Biochemist: The target is a DUF1659 domain-containing protein from Enterococcus.

Target sequence: MKVTEKTGVRIEMTDQDTQKIVKQNFSNVRADQSDEALLTLAEVVGELAKEKADIQGTYQVVEYQILKDTNE

Starting minibinder: SLAEVKRLLAEIRERKRKGEPQDLPFLLEIMRALVGFYGASPSDIADFFIKHHDRERAGISPADLDAAAAEVEAEQ

Predicted structure:
Amino acid sequence: MKVTEKTGVRIEMTDQDTQKIVKQNFSNVRADQSDEALLTLAEVVGELAKEKADIQGTYQVVEYQILKDTNE
Amino acid sequence: SLAEVKRLLAEIRERKRKGEPQDLPFLLEIMRALVGFYGASPSDIADFFIKHHDRERAGISPADLDAAAAEVEAEQ
């Protein structure tokens, strides 16, 4: 049995000048966020980063707790 | 709201176009909006600012950002 434990967001960016990859994680994001809202968060992150970053991906990350069935 | 996050995004872009550094009061406003709308951890946002924001131009220390995160955390 799986129970949702937490939801987060990972934003991956490439610095266009150095080709370095920047990964930014936010834990405990509310699970009911739309795709538009998550993409907007990625834009905020990209604009605030000192790296000249191109957003490569925005990922909703869900962790599940795996539970034993207690009666079988 | 998402509208508020989008307003802040537009302001970030405007300040960057003008060459203005993002100062601590503005970063705190952003932190509150991200915490309020997304439920994001203030410490995760502070860590992002410490590692990836050009805070040195604005004279912002890691301690300033940790204190801001603690303030926002206490408000929740």
């Amino acid at each position: 049995m799986k129970v949702t434990e937490k939801t987060g967001v990972r934003i991956e960016m490439t610095d266009q000048d150095t080709q370095k990859i920047v990964k930014q994680n936010f834990s405990n994001v509310r699970a009911d966020q739309s795709d538009e809202a998550l993409l907007t968060l990625a834009e905020v992150v990209g604009e605030l980063a000192k790296e000249k970053a191109d957003i490569q991906g925005t990922y909703q990350v869900v962790e599940y707790q795996i539970l034993k069935d207690t009666n079988e | 709201s998402l509208a508020e996050v989008k307003r802040l995004l537009a302001e970030i872009r405007e300040r960057k176009r003008k060459g203005e550094p993002q100062d601590l009061p503005f970063l705190l406003e952003i932190m509150r909006a991200l915490v309020g709308f997304y439920g994001a951890s203030p410490s995760d946002i502070a860590d992002f600012f410490i590692k990836h924001h050009d805070r040195e131009r604005a004279g912002i220390s890691p301690a300033d950002l940790d204190a801001a995160a603690a303030e926002v955390e206490a408000e929740q």

Structural biologist: Every structure and binding outcome here is a computational prediction, not an assay result.

Biochemist: The first design puts lysine in place of the binder's Arg13, valine for Ile30, alanine for Leu34 and phenylalanine for Tyr38. On the target, Arg13 pairs with Glu43 and Glu47, Ile30 touches Leu48, and Leu34 and Tyr38 touch Leu41. How does the bound state respond?

Structural biologist: It is predicted to be destabilised. Lys13 pairs only with target Glu43, the smaller Val30 and Ala34 lose packing, and Phe38 lacks tyrosine's hydroxyl for bonding to the target helix backbone. Any of these could contribute.

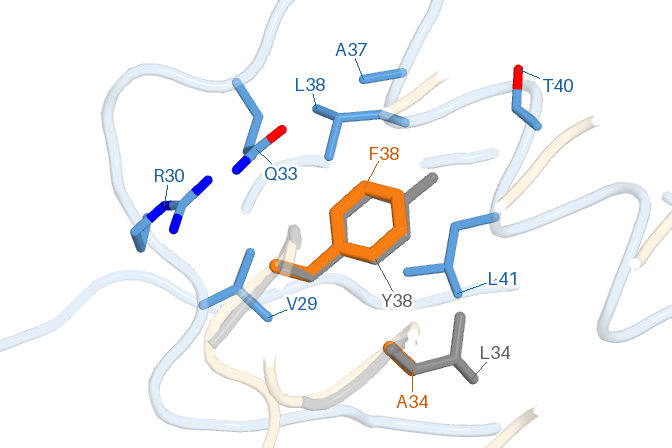
Phenylalanine for Tyr38 and alanine for Leu34 near target Ala37 and Leu41, with old side chains gray, new ones orange and target residues blue. The close-ups each come from a single predicted structure, whose polar contacts are dashed; a bond that most other predictions lack is treated as absent in the text.

Biochemist: Next, serine in place of Tyr38, which lies against target Gln33, Ala37 and Leu41, and isoleucine for His52, which hydrogen-bonds to target Glu51. Keep, cut or indifferent?

Structural biologist: Cut; predicted binding worsens. Ser38 retains only its backbone bond to target Arg30. Ile52 trades its bond to target Glu51 for packing, which apparently cannot cover the losses.

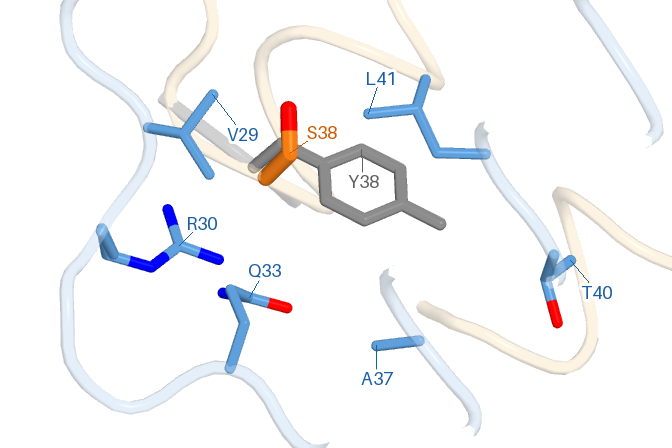
Serine for Tyr38 near target Gln33, Ala37 and Leu41.

Biochemist: Now leucine in place of Ile12, arginine for Leu34, proline for Ser41 and glutamate for Asp44. On the target, Ile12 touches Glu47 and Leu48, Leu34 touches Leu41, Ser41 grazes Ser27, and Asp44 hydrogen-bonds to it. A poorer binder than the incumbent?

Structural biologist: Yes, it is predicted to be poorer. Leu12 and Glu44 preserve their predecessors' contacts and Pro41 stays peripheral, but Arg34 leaves target Leu41. A charge probably suits that hydrophobic spot badly.

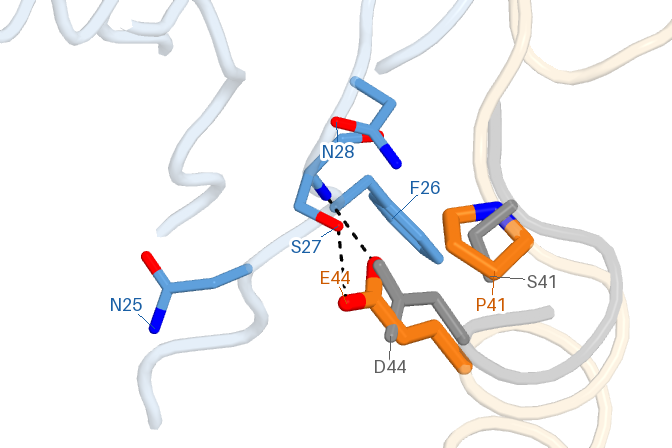
Glutamate for Asp44 and proline for Ser41 near target Phe26, Ser27 and Asn28.

Biochemist: Take glutamate in place of Tyr38, on the target helix, and asparagine for His53, which bonds to target Leu48's backbone. Does the interaction weaken?

Structural biologist: Yes, in the model. Asn53 keeps its bond, whereas Glu38 loses the hydrogen bonds to that helix and the packing on target Gln33 and Ala37, making it the likelier cause.

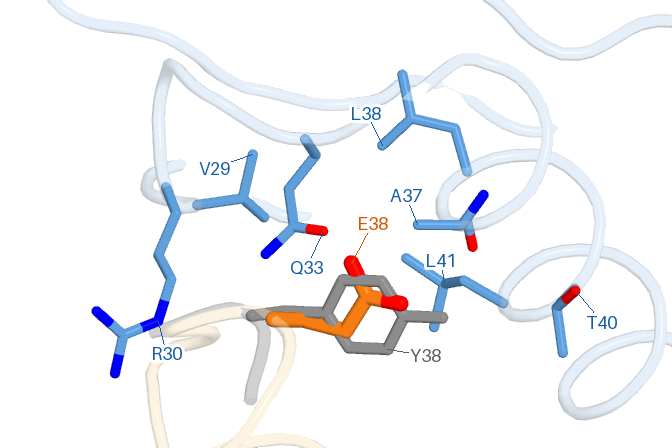
Glutamate for Tyr38 near target Gln33, Ala37 and Leu41.

Biochemist: Consider methionine in place of Ile12, phenylalanine for Gln22, glutamine for Gly39 and tyrosine for His52. On the target, Ile12 packs against Leu48, Gln22 grazes it, Gly39 skims Arg30 and His52 bonds to Glu51. What happens to the bound state?

Structural biologist: The prediction is destabilisation, although all the new side chains find packing. Tyr52 loses the bond to target Glu51, and replacing a loop glycine may strain the backbone, but the contacts give no clear explanation.

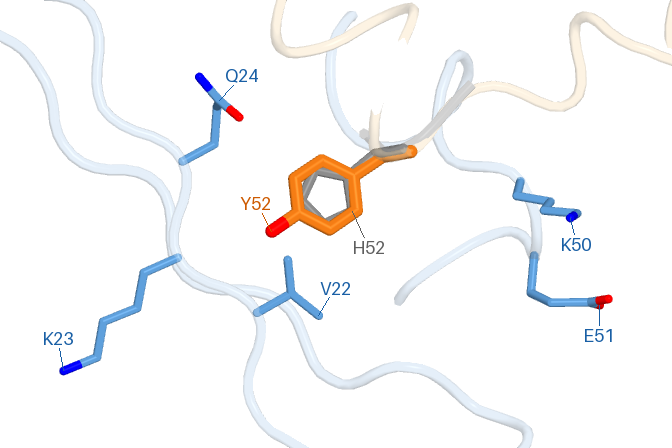
Tyrosine for His52 near target Val22, Lys50 and Glu51.

Biochemist: What about leucine in place of both Ala40 and Ser41, binder loop residues that only brush the target around Ser27? Keep or cut?

Structural biologist: Keep; predicted binding improves, and this becomes the incumbent. Leu40 reaches target Phe26, Val29 and Leu41, while the binder's Leu41 rests on target Asn28. Binder Gly39 gains a backbone bond to that asparagine too. Together, the leucines probably bury surface that the small residues leave uncovered.

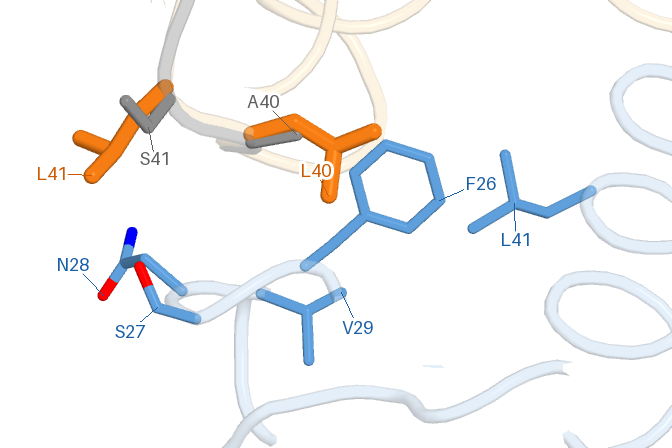
Leucines for Ala40 and Ser41 near target Phe26, Asn28, Val29 and Leu41.

Biochemist: Then arginine in place of Gln22, phenylalanine for Leu34, valine for Leu41 and leucine for Phe48. On the target, the old residues respectively graze Leu48, touch Leu41, touch Asn28, and span Gln24, Val45, Leu48 and Ala49. Is this a poorer binder?

Structural biologist: Yes, by prediction. Arg22 and Phe34 add packing, but Val41 scarcely reaches target Asn28, and the binder's new Leu48 misses target Leu48 and Ala49. The smaller side chains may leave gaps.

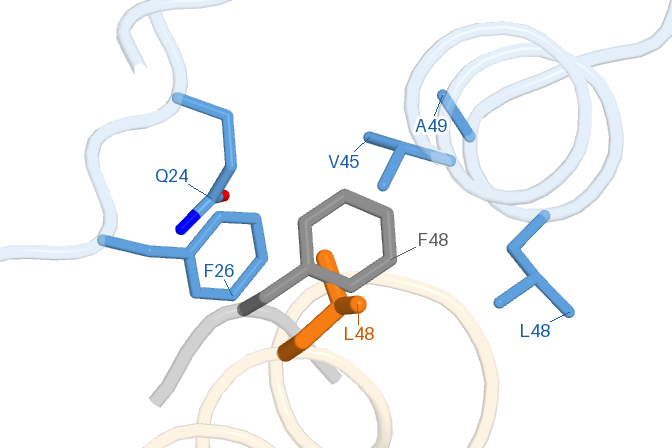
Leucine for Phe48 near target Gln24, Val45, Leu48 and Ala49.

Biochemist: Suppose we put tryptophan in place of Phe48, on that same patch, and glutamate for Lys51, which grazes target Lys50. Does that weaken the interaction?

Structural biologist: It does, in the prediction. Trp48 reaches target Met13 and Val22 but leaves target Leu48, while binder Glu51 gains a backbone bond to target Lys50. The larger ring may fit less well despite its wider reach.

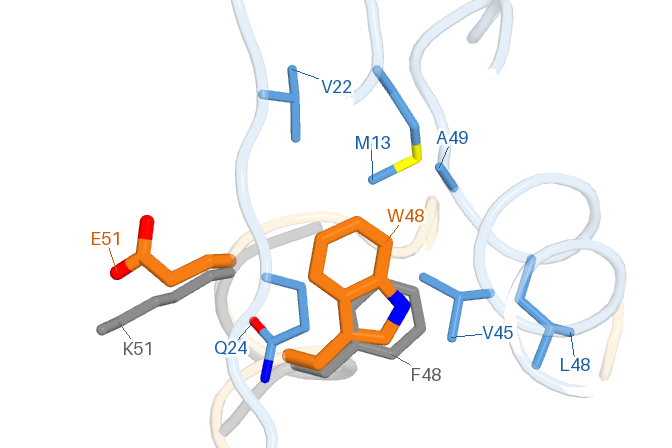
Tryptophan for Phe48 and glutamate for Lys51, with target Met13, Val22 and Leu48.

Biochemist: Next is valine in place of Leu40, which touches target Phe26, Val29 and Leu41, and isoleucine for Phe48, on the patch around target Val45. How does the bound state fare?

Structural biologist: It is modelled as less stable. Val40 holds only target Phe26, and Ile48 exchanges target Ala49 for Phe26. Shorter reach plausibly costs burial at either position.

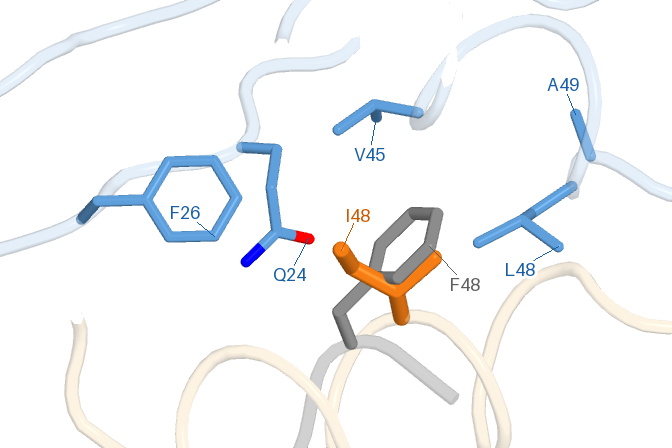
Isoleucine for Phe48 near target Phe26, Val45 and Ala49.

Biochemist: Now phenylalanine in place of both Leu2 and Leu34, tyrosine for Phe37 and histidine for Phe48. On the target, Leu2 touches Glu36, Ala37 and Thr40, Leu34 touches Leu41, Phe37 touches Ala37, and Phe48 covers the Val45 patch. Your call?

Structural biologist: Cut; computed binding worsens. Phe2 and Phe34 retain the old contacts, while Tyr37 leaves target Ala37. His48 hydrogen-bonds to target Gln24 but abandons Val45, Leu48 and Ala49, suggesting a polar ring serves that patch poorly.

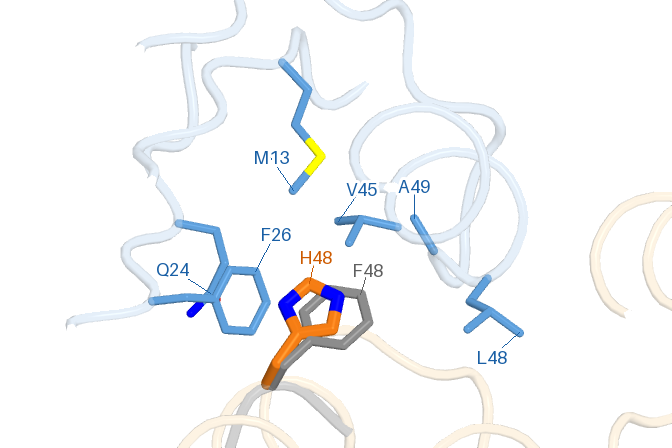
Histidine for Phe48 near target Gln24, Phe26 and Val45.

Biochemist: Try threonine in place of Leu9, which lies against target Glu43, Val44 and Glu47, and valine for Leu34, against target Leu41. Poorer than the incumbent?

Structural biologist: Yes, it is expected to bind less well. Both replacements only graze those partners. Short, beta-branched side chains probably cannot bridge the gap, and they also favour helices less than leucine does.

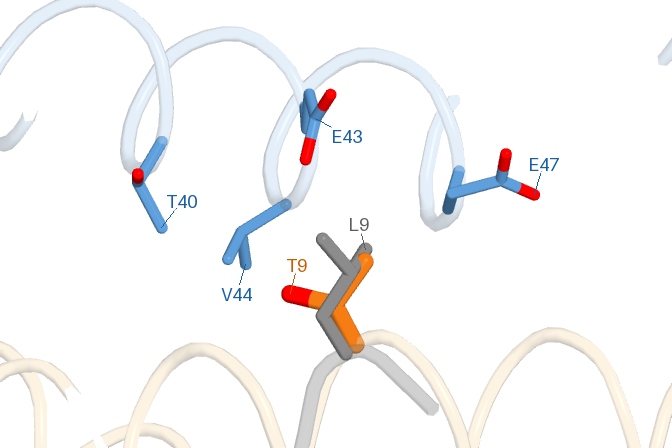
Threonine for Leu9 near target Glu43, Val44 and Glu47.

Biochemist: Does the interaction weaken with asparagine in place of Asp44, which bonds to target Ser27, and phenylalanine for His53, which bonds to target Leu48's backbone?

Structural biologist: No, the predicted interaction is essentially unaffected, so the incumbent stays. Asn44 keeps the same hydrogen bonds, suggesting the charge is dispensable. Phe53 packs against target Leu48, perhaps offsetting its lost bond.

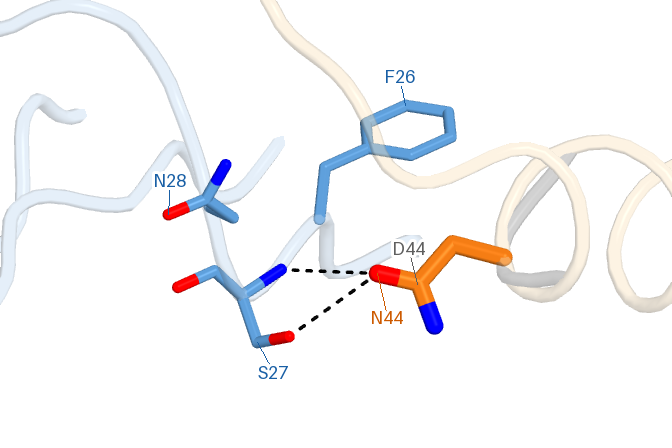
Asparagine for Asp44 near target Phe26 and Ser27.

Biochemist: Take phenylalanine in place of His53 again, now with threonine for Ser61, which has no stable target contact. What is the impact on the bound state?

Structural biologist: It is predicted to be about unaltered, and neither edit carries forward. Thr61 stays off the interface, and Phe53 again swaps a bond for packing on target Leu48, apparently an even trade.

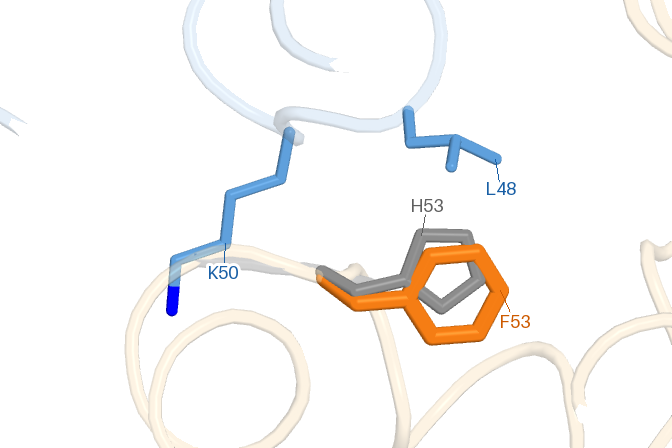
Phenylalanine for His53 near target Leu48 and Lys50.

Biochemist: Here we have proline in place of Gln22, serine for Asp23, glutamine for Phe37 and glutamate for Lys51. On the target, Gln22 grazes Leu48, Asp23 touches nothing steadily, Phe37 packs on Ala37 and Lys51 skims Lys50. Keep, cut or indifferent?

Structural biologist: Keep; modelled binding improves, and the new incumbent carries all these edits. Gln37 adds a side-chain hydrogen bond to target Gln33 and a backbone bond to target Arg30. Binder Glu51 bonds through its backbone to target Lys50 and removes a like charge nearby. Pro22 and Ser23 make no lasting contact. Polar complementarity may help, but no edit is isolated, and Glu51 also appears in the earlier, poorer Trp48 design.

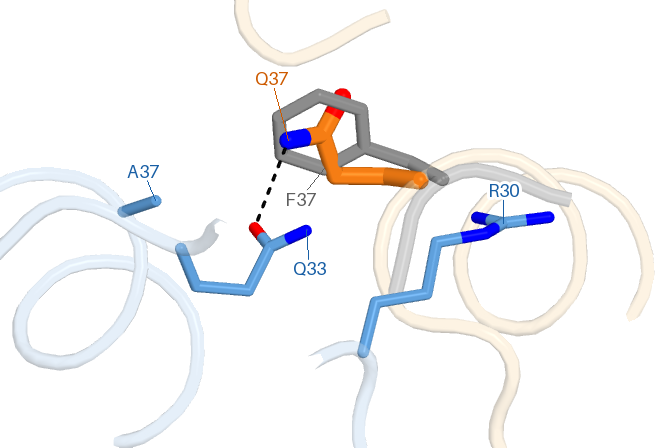
Glutamine for Phe37 near target Arg30, Gln33 and Ala37.

Biochemist: Next, asparagine in place of Arg13, histidine for Lys16, alanine for Val35 and tryptophan for Tyr38. On the target, Arg13 pairs with Glu43 and Glu47, Lys16 with Glu47, Val35 grazes Arg30, and Tyr38 bonds to the Ala37 and Leu41 backbone. A poorer binder?

Structural biologist: Yes, predicted to be far poorer. Asn13 makes only hydrogen bonds, His16 loses contact, and even binder Lys6 loses its salt bridge to target Glu36. Ala35 changes little, but Trp38 drops the bond to target Leu41. Losing charge pairing along this acidic helix probably contributes heavily.

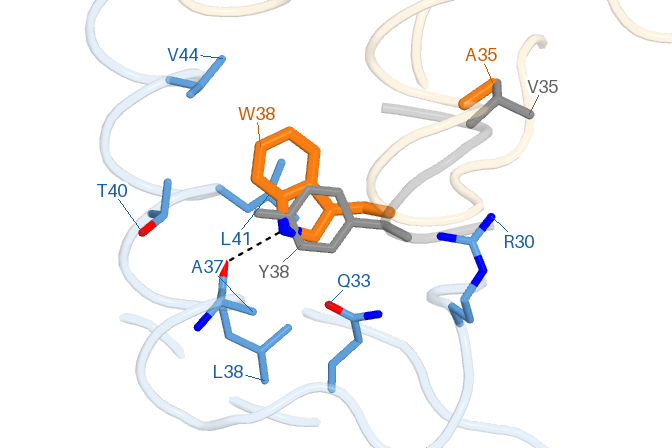
Tryptophan for Tyr38 and alanine for Val35 near target Arg30, Ala37 and Leu41.

Biochemist: Consider glutamine in place of His52, which bonds and packs with target Glu51, and phenylalanine for His53, which does both with target Leu48. Is the interaction weakened?

Structural biologist: Yes, the model weakens it. Gln52 keeps only its backbone bond to target Lys50, Phe53 only packs, and binder Asp44 loses its bonds to target Ser27. Since Phe53 looks neutral on the previous incumbent, suspicion falls on Gln52.

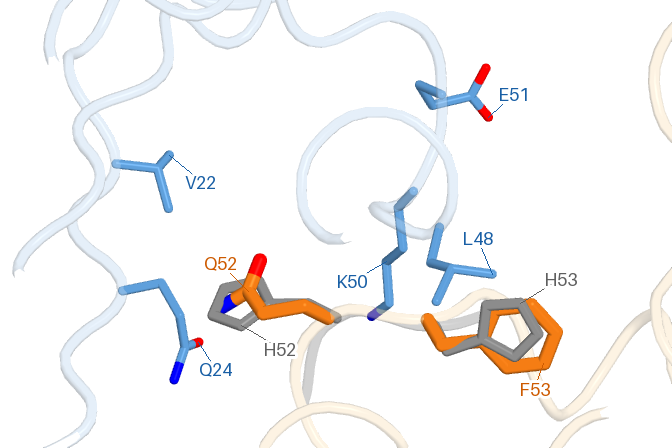
Glutamine for His52 and phenylalanine for His53 near target Leu48, Lys50 and Glu51.

Biochemist: And glutamate in place of Met31, which has no steady target contact, with tryptophan for Phe48, on the patch around target Val45 and Leu48? How does the bound state change?

Structural biologist: It is predicted to be destabilised. Trp48 again misses target Leu48, and binder Asp44 lets go of target Ser27. The bulky ring may be responsible, though Glu31, which stays off the target, could disturb the binder's own fold.

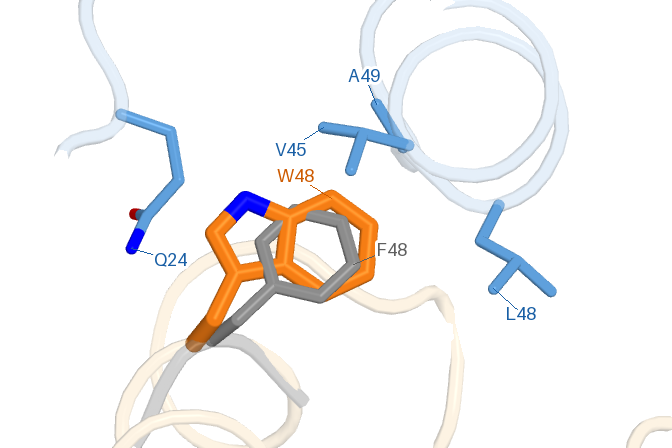
Tryptophan for Phe48 near target Gln24, Val45, Leu48 and Ala49.

Biochemist: Which design comes out best overall?

Structural biologist: The one combining Pro22, Ser23, Gln37, Leu40, Leu41 and Glu51. It is predicted to bind better than the start, with a confidently modelled interface.

Final sequence: SLAEVKRLLAEIRERKRKGEPPSLPFLLEIMRALVGQYGLLPSDIADFFIEHHDRERAGISPADLDAAAAEVEAEQ

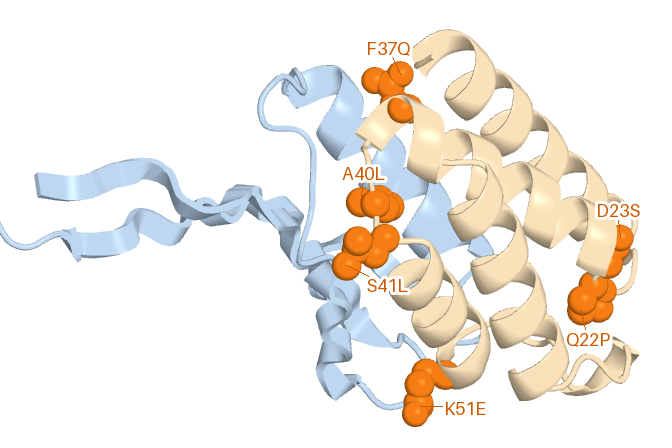
The final complex, with the target pale blue, the binder pale orange and side chains that differ from the start as orange spheres.

Biochemist: So what does this target want from a binder?

Structural biologist: The predictions favor long, positive side chains facing its acidic helix: Lys6, Arg13 and Lys16 opposite target Glu36, Glu43 and Glu47. They favor leucine-sized hydrophobes at binder positions 9, 34, 40 and 41, covering target Val44, Leu41, Phe26 and Asn28. Binder Tyr38 supplies both packing and hydrogen bonds along the helix, and Phe48 fits the patch around target Val45, Leu48 and Ala49.

At the edges, they favor hydrogen-bonding groups: Gln37 by target Gln33, aspartate or asparagine at 44 by target Ser27, and His52 by target Glu51. Binder position 53 appears to tolerate histidine or phenylalanine.

They argue against shortening the leucines, putting a charge at 34, removing the positive charges, or replacing Tyr38, Phe48 or His52, even with larger rings. Since the edits come in groups, these preferences for individual positions remain inferences.